Q: The target is the ATP cone domain-containing protein from Pseudomonas syringae group genomosp. 7.

Target sequence: FERVQLRELMVIKKTGRKVPFNRDKLVRSFEVALRKRPVERDRIERAVSGIVRRLESSGETEISCEQIGLQVLEAMKSLDDVGFVRYAS

Starting nanobody, numbered sequentially: EVQLVESGGGVVQPGGSLRLSCAASGSSFSESTFAWYRQAPGKQRELVALITADRFILSADSVKGRFTISRVNAKDTVYLQMNSLRPEDTALYYCYMYLKEGDEGSDYWGQGTLVTVSS

Predicted complex (target, then binder):
Amino acid sequence: FERVQLRELMVIKKTGRKVPFNRDKLVRSFEVALRKRPVERDRIERAVSGIVRRLESSGETEISCEQIGLQVLEAMKSLDDVGFVRYAS
Amino acid sequence: EVQLVESGGGVVQPGGSLRLSCAASGSSFSESTFAWYRQAPGKQRELVALITADRFILSADSVKGRFTISRVNAKDTVYLQMNSLRPEDTALYYCYMYLKEGDEGSDYWGQGTLVTVSS
Repeated sequence: FERVQLRELMVIKKTGRKVPFNRDKLVRSFEVALRKRPVERDRIERAVSGIVRRLESSGETEISCEQIGLQVLEAMKSLDDVGFVRYAS
Repeated sequence: EVQLVESGGGVVQPGGSLRLSCAASGSSFSESTFAWYRQAPGKQRELVALITADRFILSADSVKGRFTISRVNAKDTVYLQMNSLRPEDTALYYCYMYLKEGDEGSDYWGQGTLVTVSS
């Protein structure tokens, strides 16, 4: 039996269009919200990897951009409370 | 230069109410996100509530149902209505403004207004 492999996760945009999940875009979202904040790059990488792991273990092949945003907000709450407000903007 | 001036803090008994105001001077009020943070002595600062330019609101679970953030763009003012106050709400309350411009942004902080809830 085929085990769940790293499959292409699709992100459903608000327009309904589907695009491949891009880890680098997720990292960029954290970097923008955390610019000039005292948060180490290693913490950002761990937060991104945690989100990716949760998405991969869910077995879902599609996720909305809103659901990804909620994952980022949750992670941001632990990283920096100013970064949290910036991301919600 | 943007300046944020908080007012409305004071001493109140448990169960009481206060309304905090944050007057913003300078440009870009209508395009900015505002938040209230608080810091009690010996504790870490925490987010209380935020309101975005398009009026999306989030509040901390500890204040939901009791505190309401609002904004009046015509007055360049953000409010925090605080009802059913508890001793644990005692803190210095700060207004925060964030103006997002592409991948850049500007942060502004007020000096804070003190709220004391005691019998």

A: All structures and binding effects here are computed estimates that only experiments could confirm.

Q: What happens on changing the binder's threonine 33 to asparagine, threonine 52 to serine and serine 106 to threonine?

A: Predicted affinity is about unchanged, so the starting design remains the reference, the design each round builds on. Position 33 trades a hydrogen bond to target Ser89 for bonds to the backbone of target Val85, Arg86 and Ala88. Binder Ser52 settles against target Ser89, while position 106 still has no steady contact. Binder Phe56 gains packing, but binder Tyr98 and Asp103 lose some, perhaps cancelling the benefit.

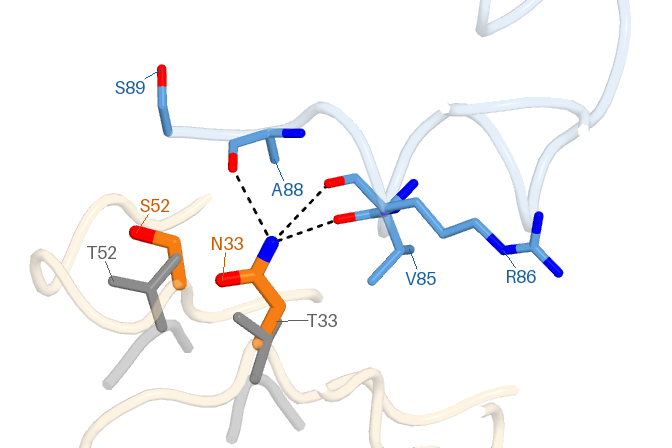
Threonine 33 to asparagine and threonine 52 to serine, old side chains gray and new orange, with target Val85, Arg86, Ala88 and Ser89 blue. Here and below, any dashes link polar atoms that lie close in one sampled model; the discussion ignores those that don't recur across predictions.

Q: What about threonine 33 to asparagine, leucine 58 to tyrosine and aspartate 103 to glutamate?

A: This set is expected to enhance affinity and becomes the reference. In CDR2, the larger Tyr58 keeps leucine's contact with target Phe84 and also reaches target Lys77. Binder Asn33 rests against target Ser89 without threonine's hydrogen bond, and position 103 loses its salt bridge to target Arg28. The ring's reach is a plausible benefit, though no edit is isolated.

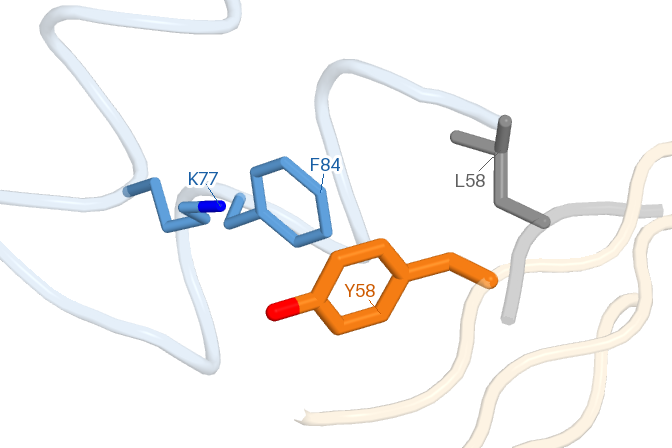
Leucine 58 to tyrosine, with target Lys77 and Phe84.

Q: And leucine 50 to methionine, tyrosine 96 to leucine and tyrosine 98 to aspartate?

A: They bring a large predicted loss and are dropped. The old side chains together cover target Val82, Val85, Arg86 and Ser89. Removing both CDR3 rings may strip that cover, but the variant cannot be placed reliably.

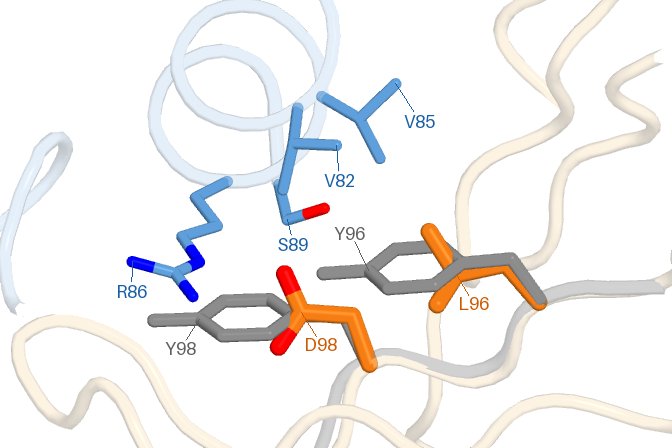
Tyrosine 98 to aspartate and tyrosine 96 to leucine, overlaid on the reference pose, with target Val82, Val85, Arg86 and Ser89.

Q: How does threonine 52 to serine fare alone?

A: It is favored by the calculation and joins the reference. Threonine only grazes target Ala88 and Ser89, whereas serine nestles against both. Binder Asn33 now hydrogen-bonds to the backbone of target Val85 and Ala88, suggesting that shedding a methyl group lets the target's tail fit better. The neutral first round also includes this edit, so context seems to matter.

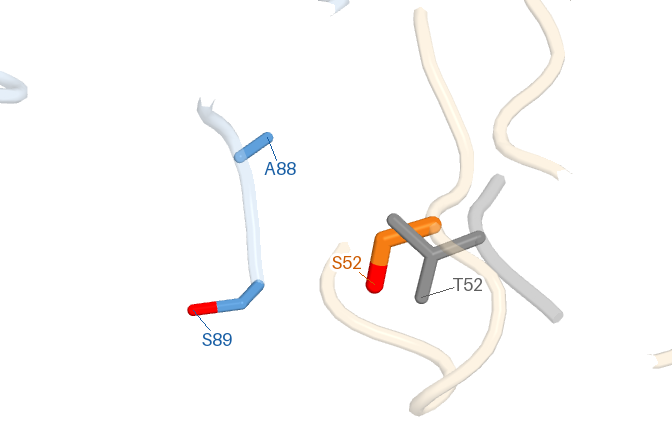
Threonine 52 to serine, with target Ala88 and Ser89.

Q: What comes of phenylalanine 34 to tryptophan, tyrosine 58 to alanine and tyrosine 98 to serine?

A: They are expected to reduce affinity sharply, and the reference stands. Binder Ala58 loses target Lys77 and only brushes target Phe84. Position 98 still meets target Arg86, and position 34 stays marginal. Lost aromatic packing is a likely cause, though the edits cannot be separated.

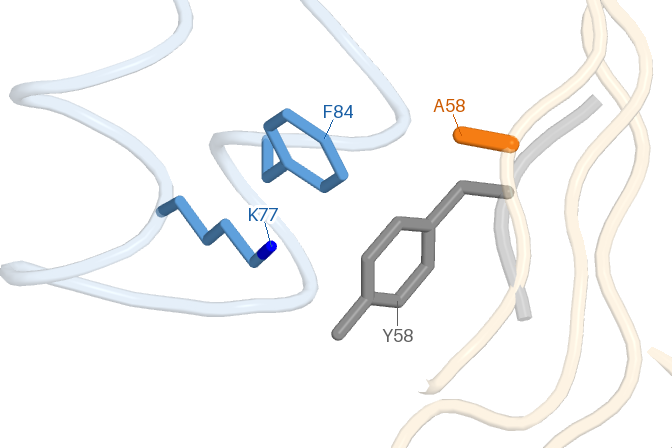
Tyrosine 58 to alanine, with target Lys77 and Phe84.

Q: How about isoleucine 57 to threonine, leucine 99 to tyrosine and glutamate 104 to arginine?

A: This round gives a predicted gain, and all three edits enter the reference. Their own contacts do not explain it: before and after, positions 57 and 99 have no lasting contact and 104 only skims target Arg35. The effect may be indirect, since new hydrogen bonds link binder Asn33 to target Arg86's backbone and binder Tyr37 to target Asp81.

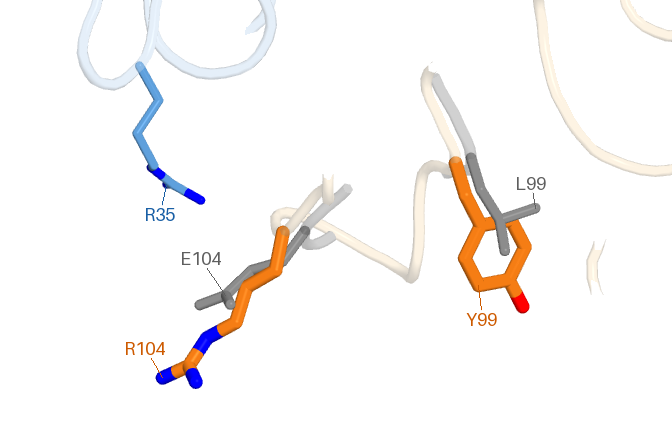
Glutamate 104 to arginine and leucine 99 to tyrosine, with target Arg35.

Q: What does tyrosine 96 to tryptophan do?

A: It is strongly disfavored by the calculation, so tyrosine stays. Binder Tyr96 lies against target Val82 and Val85 and hydrogen-bonds to target Arg86. Tryptophan yields no dependable binding geometry, probably because its bulkier ring, which lacks the hydroxyl, fits this helix poorly.

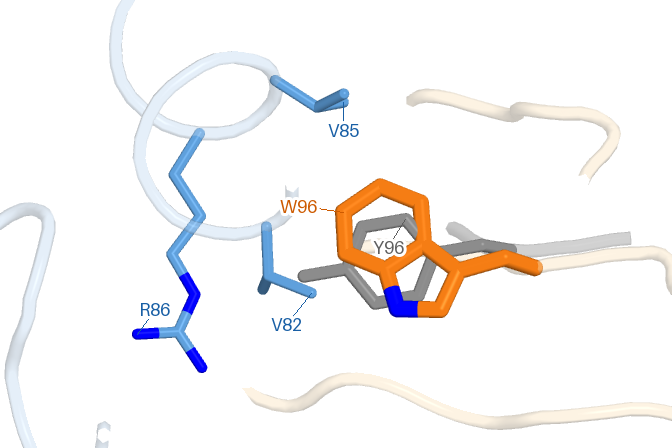
Tyrosine 96 to tryptophan, with target Val82, Val85 and Arg86.

Q: And glutamate 103 to aspartate?

A: The calculation is essentially indifferent, and the reference keeps glutamate. In this background, either acid forms a salt bridge with target Arg28 and touches target Val32, so side-chain length appears to matter little.

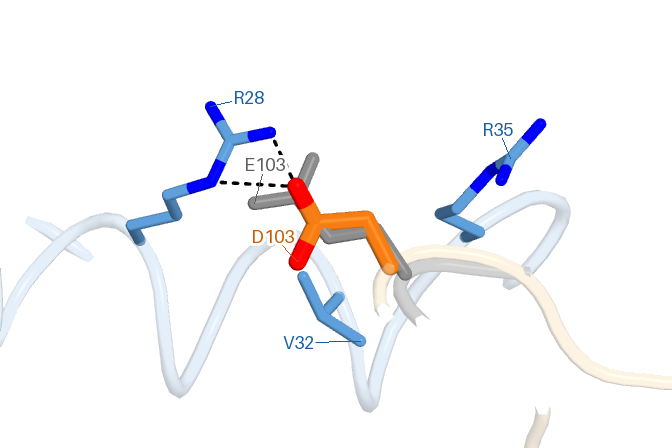
Glutamate 103 to aspartate, with target Arg28, Val32 and Arg35.

Q: What follows from alanine 35 to threonine?

A: A large predicted loss follows, so alanine is retained. Its methyl group sits directly against target Val85, and with threonine the complex has no trustworthy arrangement. The spot is probably too tight for a branched, partly polar side chain.

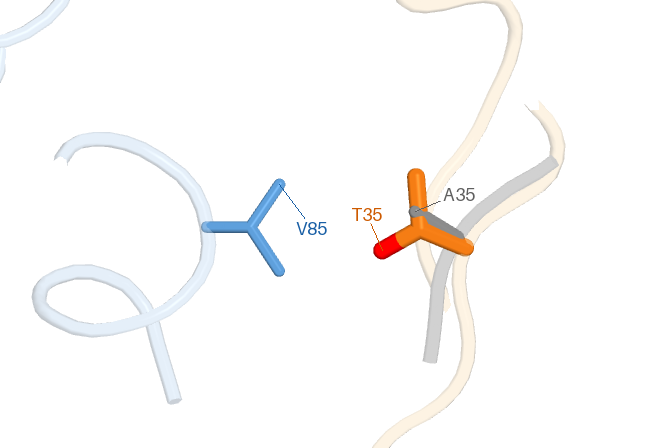
Alanine 35 to threonine, with target Val85.

Q: What about asparagine 33 to leucine, phenylalanine 34 to tryptophan and glutamate 103 to isoleucine?

A: These are expected to reduce affinity greatly and are discarded. The variant's placement is uncertain, but leucine's side chain cannot make asparagine's hydrogen bonds to the target backbone, nor can isoleucine form a salt bridge with target Arg28. Added bulk at 34, which hardly meets target Val85, may also contribute.

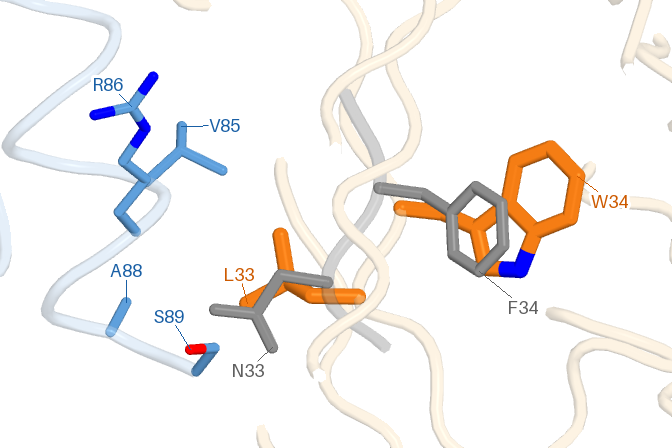
Asparagine 33 to leucine and phenylalanine 34 to tryptophan, with target Val85, Arg86, Ala88 and Ser89.

Q: How do alanine 35 to isoleucine, phenylalanine 56 to asparagine and tyrosine 98 to aspartate fare?

A: They are heavily disfavored by the calculation, and the reference holds. The binder shifts, taking its position 35 from target Val85 to target Asp81 and Val82. Position 56 swaps packing against target Leu73, Ala88 and Ser89 for a hydrogen bond to that alanine's backbone. Binder Asp98 gains a salt bridge to target Arg86, but binder Asn33 loses its backbone bonds. New charge pairs apparently cannot replace the original fit.

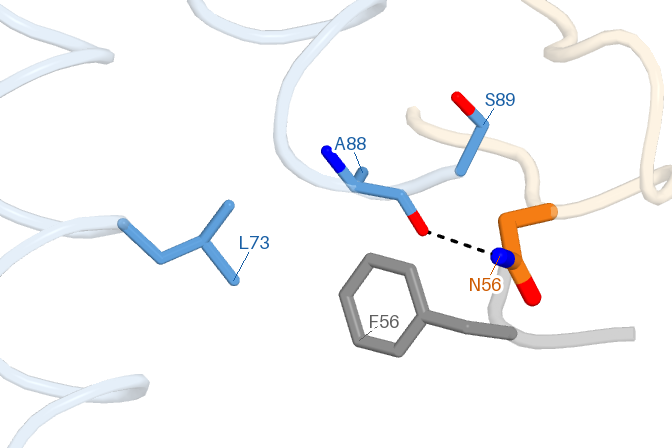
Phenylalanine 56 to asparagine, with target Leu73, Ala88 and Ser89.

Q: And leucine 50 to isoleucine?

A: Expected affinity stays about level, so leucine remains. Isoleucine keeps target Phe84 and Val85 but lets go of target Ala88, suggesting that a similarly sized aliphatic side chain covers the essential part of this patch.

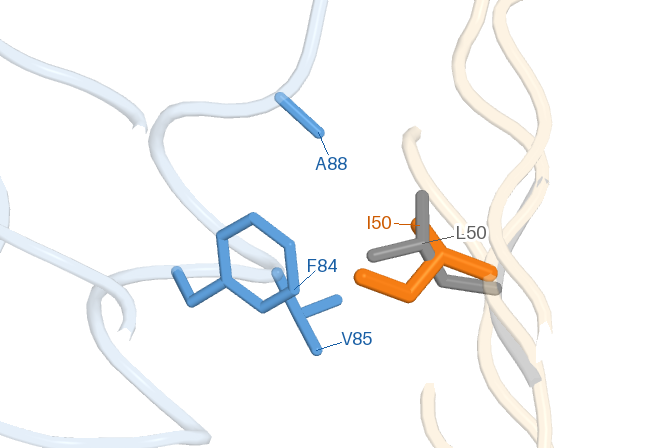
Leucine 50 to isoleucine, with target Phe84, Val85 and Ala88.

Q: What happens with leucine 50 to tyrosine, tyrosine 58 to aspartate and arginine 104 to aspartate?

A: The predicted loss is large, and none is kept. No clear binding mode emerges. Tyrosine may crowd leucine's place against target Phe84, Val85 and Ala88, while aspartate at 58 lacks the ring that lies along target Lys77 and Phe84. Reversing the charge at 104 could matter too.

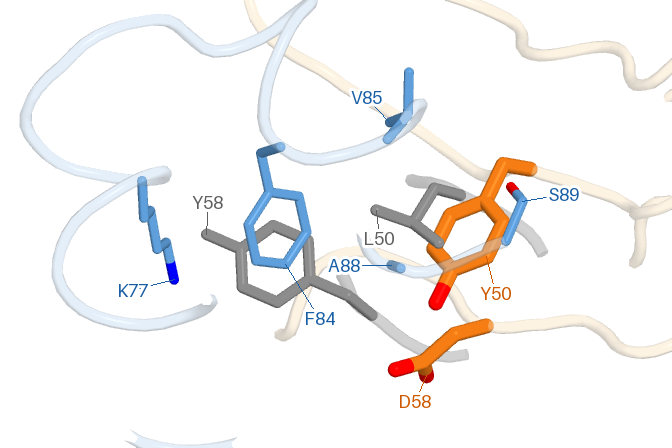
Leucine 50 to tyrosine and tyrosine 58 to aspartate, with target Lys77, Phe84, Val85 and Ala88.

Q: How about leucine 50 to arginine, tyrosine 96 to phenylalanine and arginine 104 to isoleucine?

A: This combination is expected to reduce affinity markedly, leaving the reference in place. Without a reliable structure, the reasons are tentative: arginine at 50 brings charge to a hydrophobic patch, and phenylalanine lacks the hydroxyl for bonding to target Arg86. Position 104 starts with only a glancing contact, and its share is unknown.

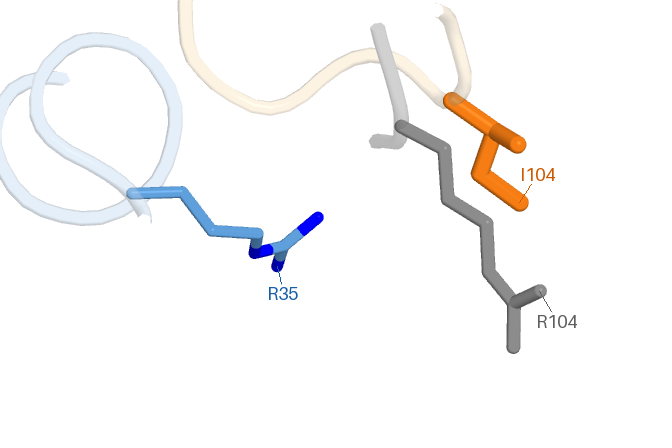
Arginine 104 to isoleucine, overlaid on the reference pose, with target Arg35.

Q: What of alanine 35 to leucine, phenylalanine 56 to tryptophan and tyrosine 58 to leucine?

A: They are strongly disfavored by the calculation and set aside. The binder finds no convincing position. Extra bulk may crowd target Val85 at position 35 and target Leu73 and Ala88 at 56, while leucine at 58 cannot keep the reference's hydrogen bond to target Lys77.

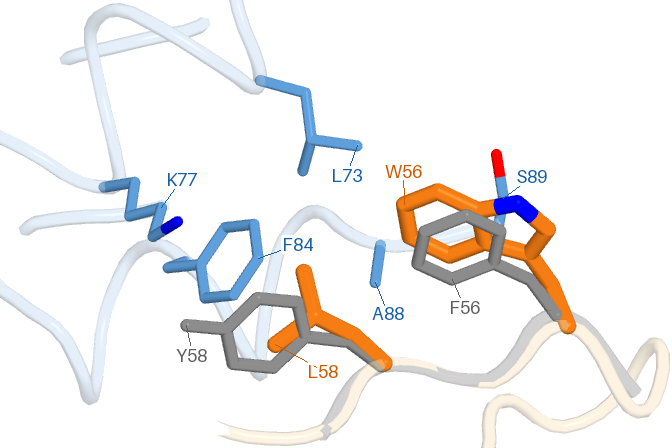
Phenylalanine 56 to tryptophan and tyrosine 58 to leucine, overlaid on the reference pose, with target Leu73, Lys77, Phe84 and Ala88.

Q: And asparagine 33 to alanine, serine 52 to valine and lysine 100 to valine?

A: The result is a steep predicted loss, so the reference is unchanged. Binder Ala33 touches target Ser89 but gives up asparagine's backbone bonds. Binder Val52 keeps target Ala88 and adds Ser89, and position 100 stays peripheral. Binder Tyr37 also loses hydrogen bonds, so added packing seems a poor exchange for the polar network.

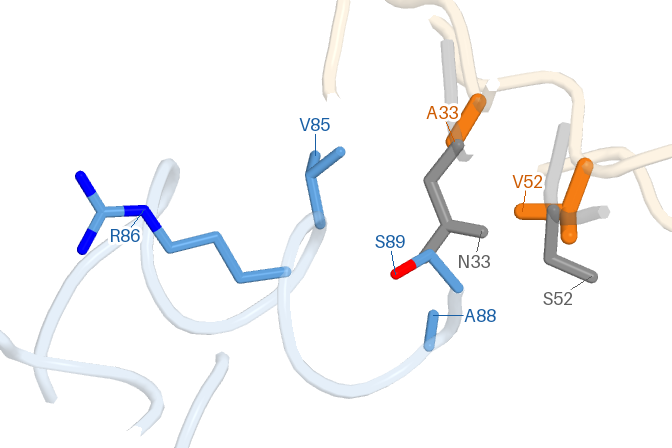
Asparagine 33 to alanine and serine 52 to valine, with target Val85, Arg86, Ala88 and Ser89.

Q: What does arginine 104 to isoleucine do by itself?

A: It is expected to reduce affinity substantially, and arginine stays. Isoleucine leans on target Arg35, which arginine scarcely reaches, so local contact does not explain the result. Elsewhere, binder Tyr37 loses hydrogen bonds to target Asp81 and Val82, and binder Phe56 leaves target Ser89, hinting at an indirect effect.

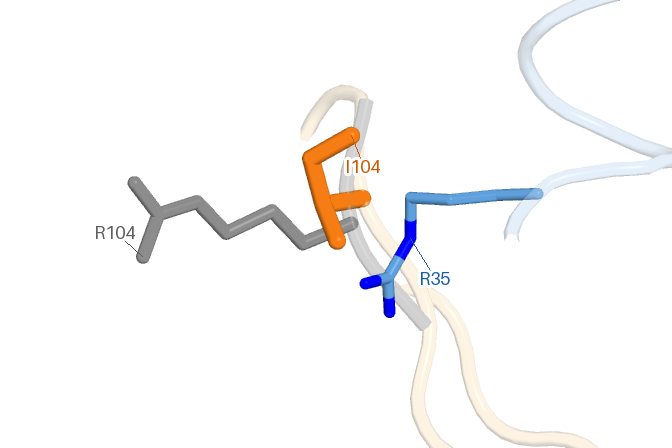
Arginine 104 to isoleucine, with target Arg35.

Q: How do phenylalanine 34 to leucine, leucine 50 to phenylalanine and arginine 104 to valine compare?

A: Together they are sharply disfavored by the calculation and go no further. Binder Phe50 meets the same target residues as leucine, while positions 34 and 104 lose their faint contacts. Hydrogen bonds vanish from binder Asn33 to target Arg86 and Ala88, and from binder Tyr37 to target Asp81. That may explain the outcome, though the responsible edit is unclear.

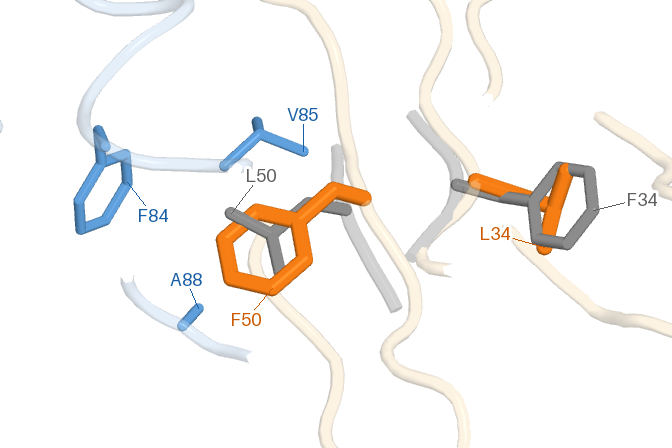
Leucine 50 to phenylalanine and phenylalanine 34 to leucine, with target Phe84, Val85 and Ala88.

Q: What about asparagine 33 to valine, phenylalanine 56 to serine and tyrosine 96 to valine?

A: They produce a large predicted loss and are not adopted. The new contacts are uncertain, but the edits remove the amide that bonds to the target backbone and the rings covering target Leu73, Val82, Val85 and Ala88, probably leaving too little grip.

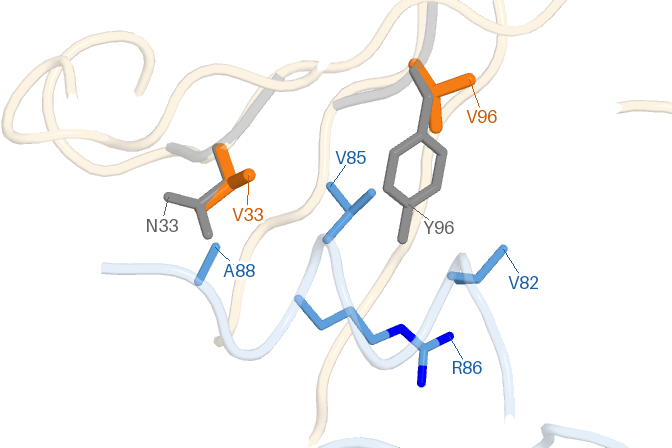
Asparagine 33 to valine and tyrosine 96 to valine, overlaid on the reference pose, with target Val82, Val85, Arg86 and Ala88.

Q: Which design comes out best overall?

A: The reference from round six does, with a large predicted gain over the start and a confidently modelled interface. It carries threonine 33 to asparagine, threonine 52 to serine, isoleucine 57 to threonine, leucine 58 to tyrosine, leucine 99 to tyrosine, aspartate 103 to glutamate and glutamate 104 to arginine.

Final sequence: EVQLVESGGGVVQPGGSLRLSCAASGSSFSESNFAWYRQAPGKQRELVALISADRFTYSADSVKGRFTISRVNAKDTVYLQMNSLRPEDTALYYCYMYYKEGERGSDYWGQGTLVTVSS

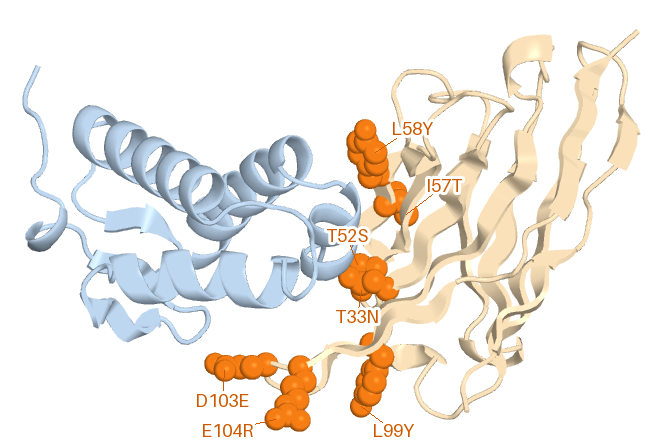
The whole final complex, target pale blue and binder pale orange, with side chains that differ from the start as orange spheres.

Q: What does this target want from a binder?

A: The predictions favor close hydrophobic packing on the target helix bearing Val82, Phe84 and Val85. On the binder, that means a small alanine at 35, leucine at 47, leucine or isoleucine at 50 and tyrosine at 96. Binder Phe56 and Tyr58 extend the cover to target Leu73 and Lys77.

Around this core they favor polar partners: binder Asn33 for the backbone near the target's end, with a compact Ser52 nearby, and binder Tyr37 for target Asp81. Binder Tyr98 and Asp107 engage target Arg86, and either acid at 103 pairs with target Arg28. Arginine is preferred over isoleucine at 104 despite little direct contact.

The clearest things to avoid, each disfavored alone, are threonine at 35, tryptophan at 96 and isoleucine at 104. Combined edits also argue, less decisively, against nonpolar side chains at 33, aromatic or charged ones at 50, and removing the rings at 56, 58, 96 and 98.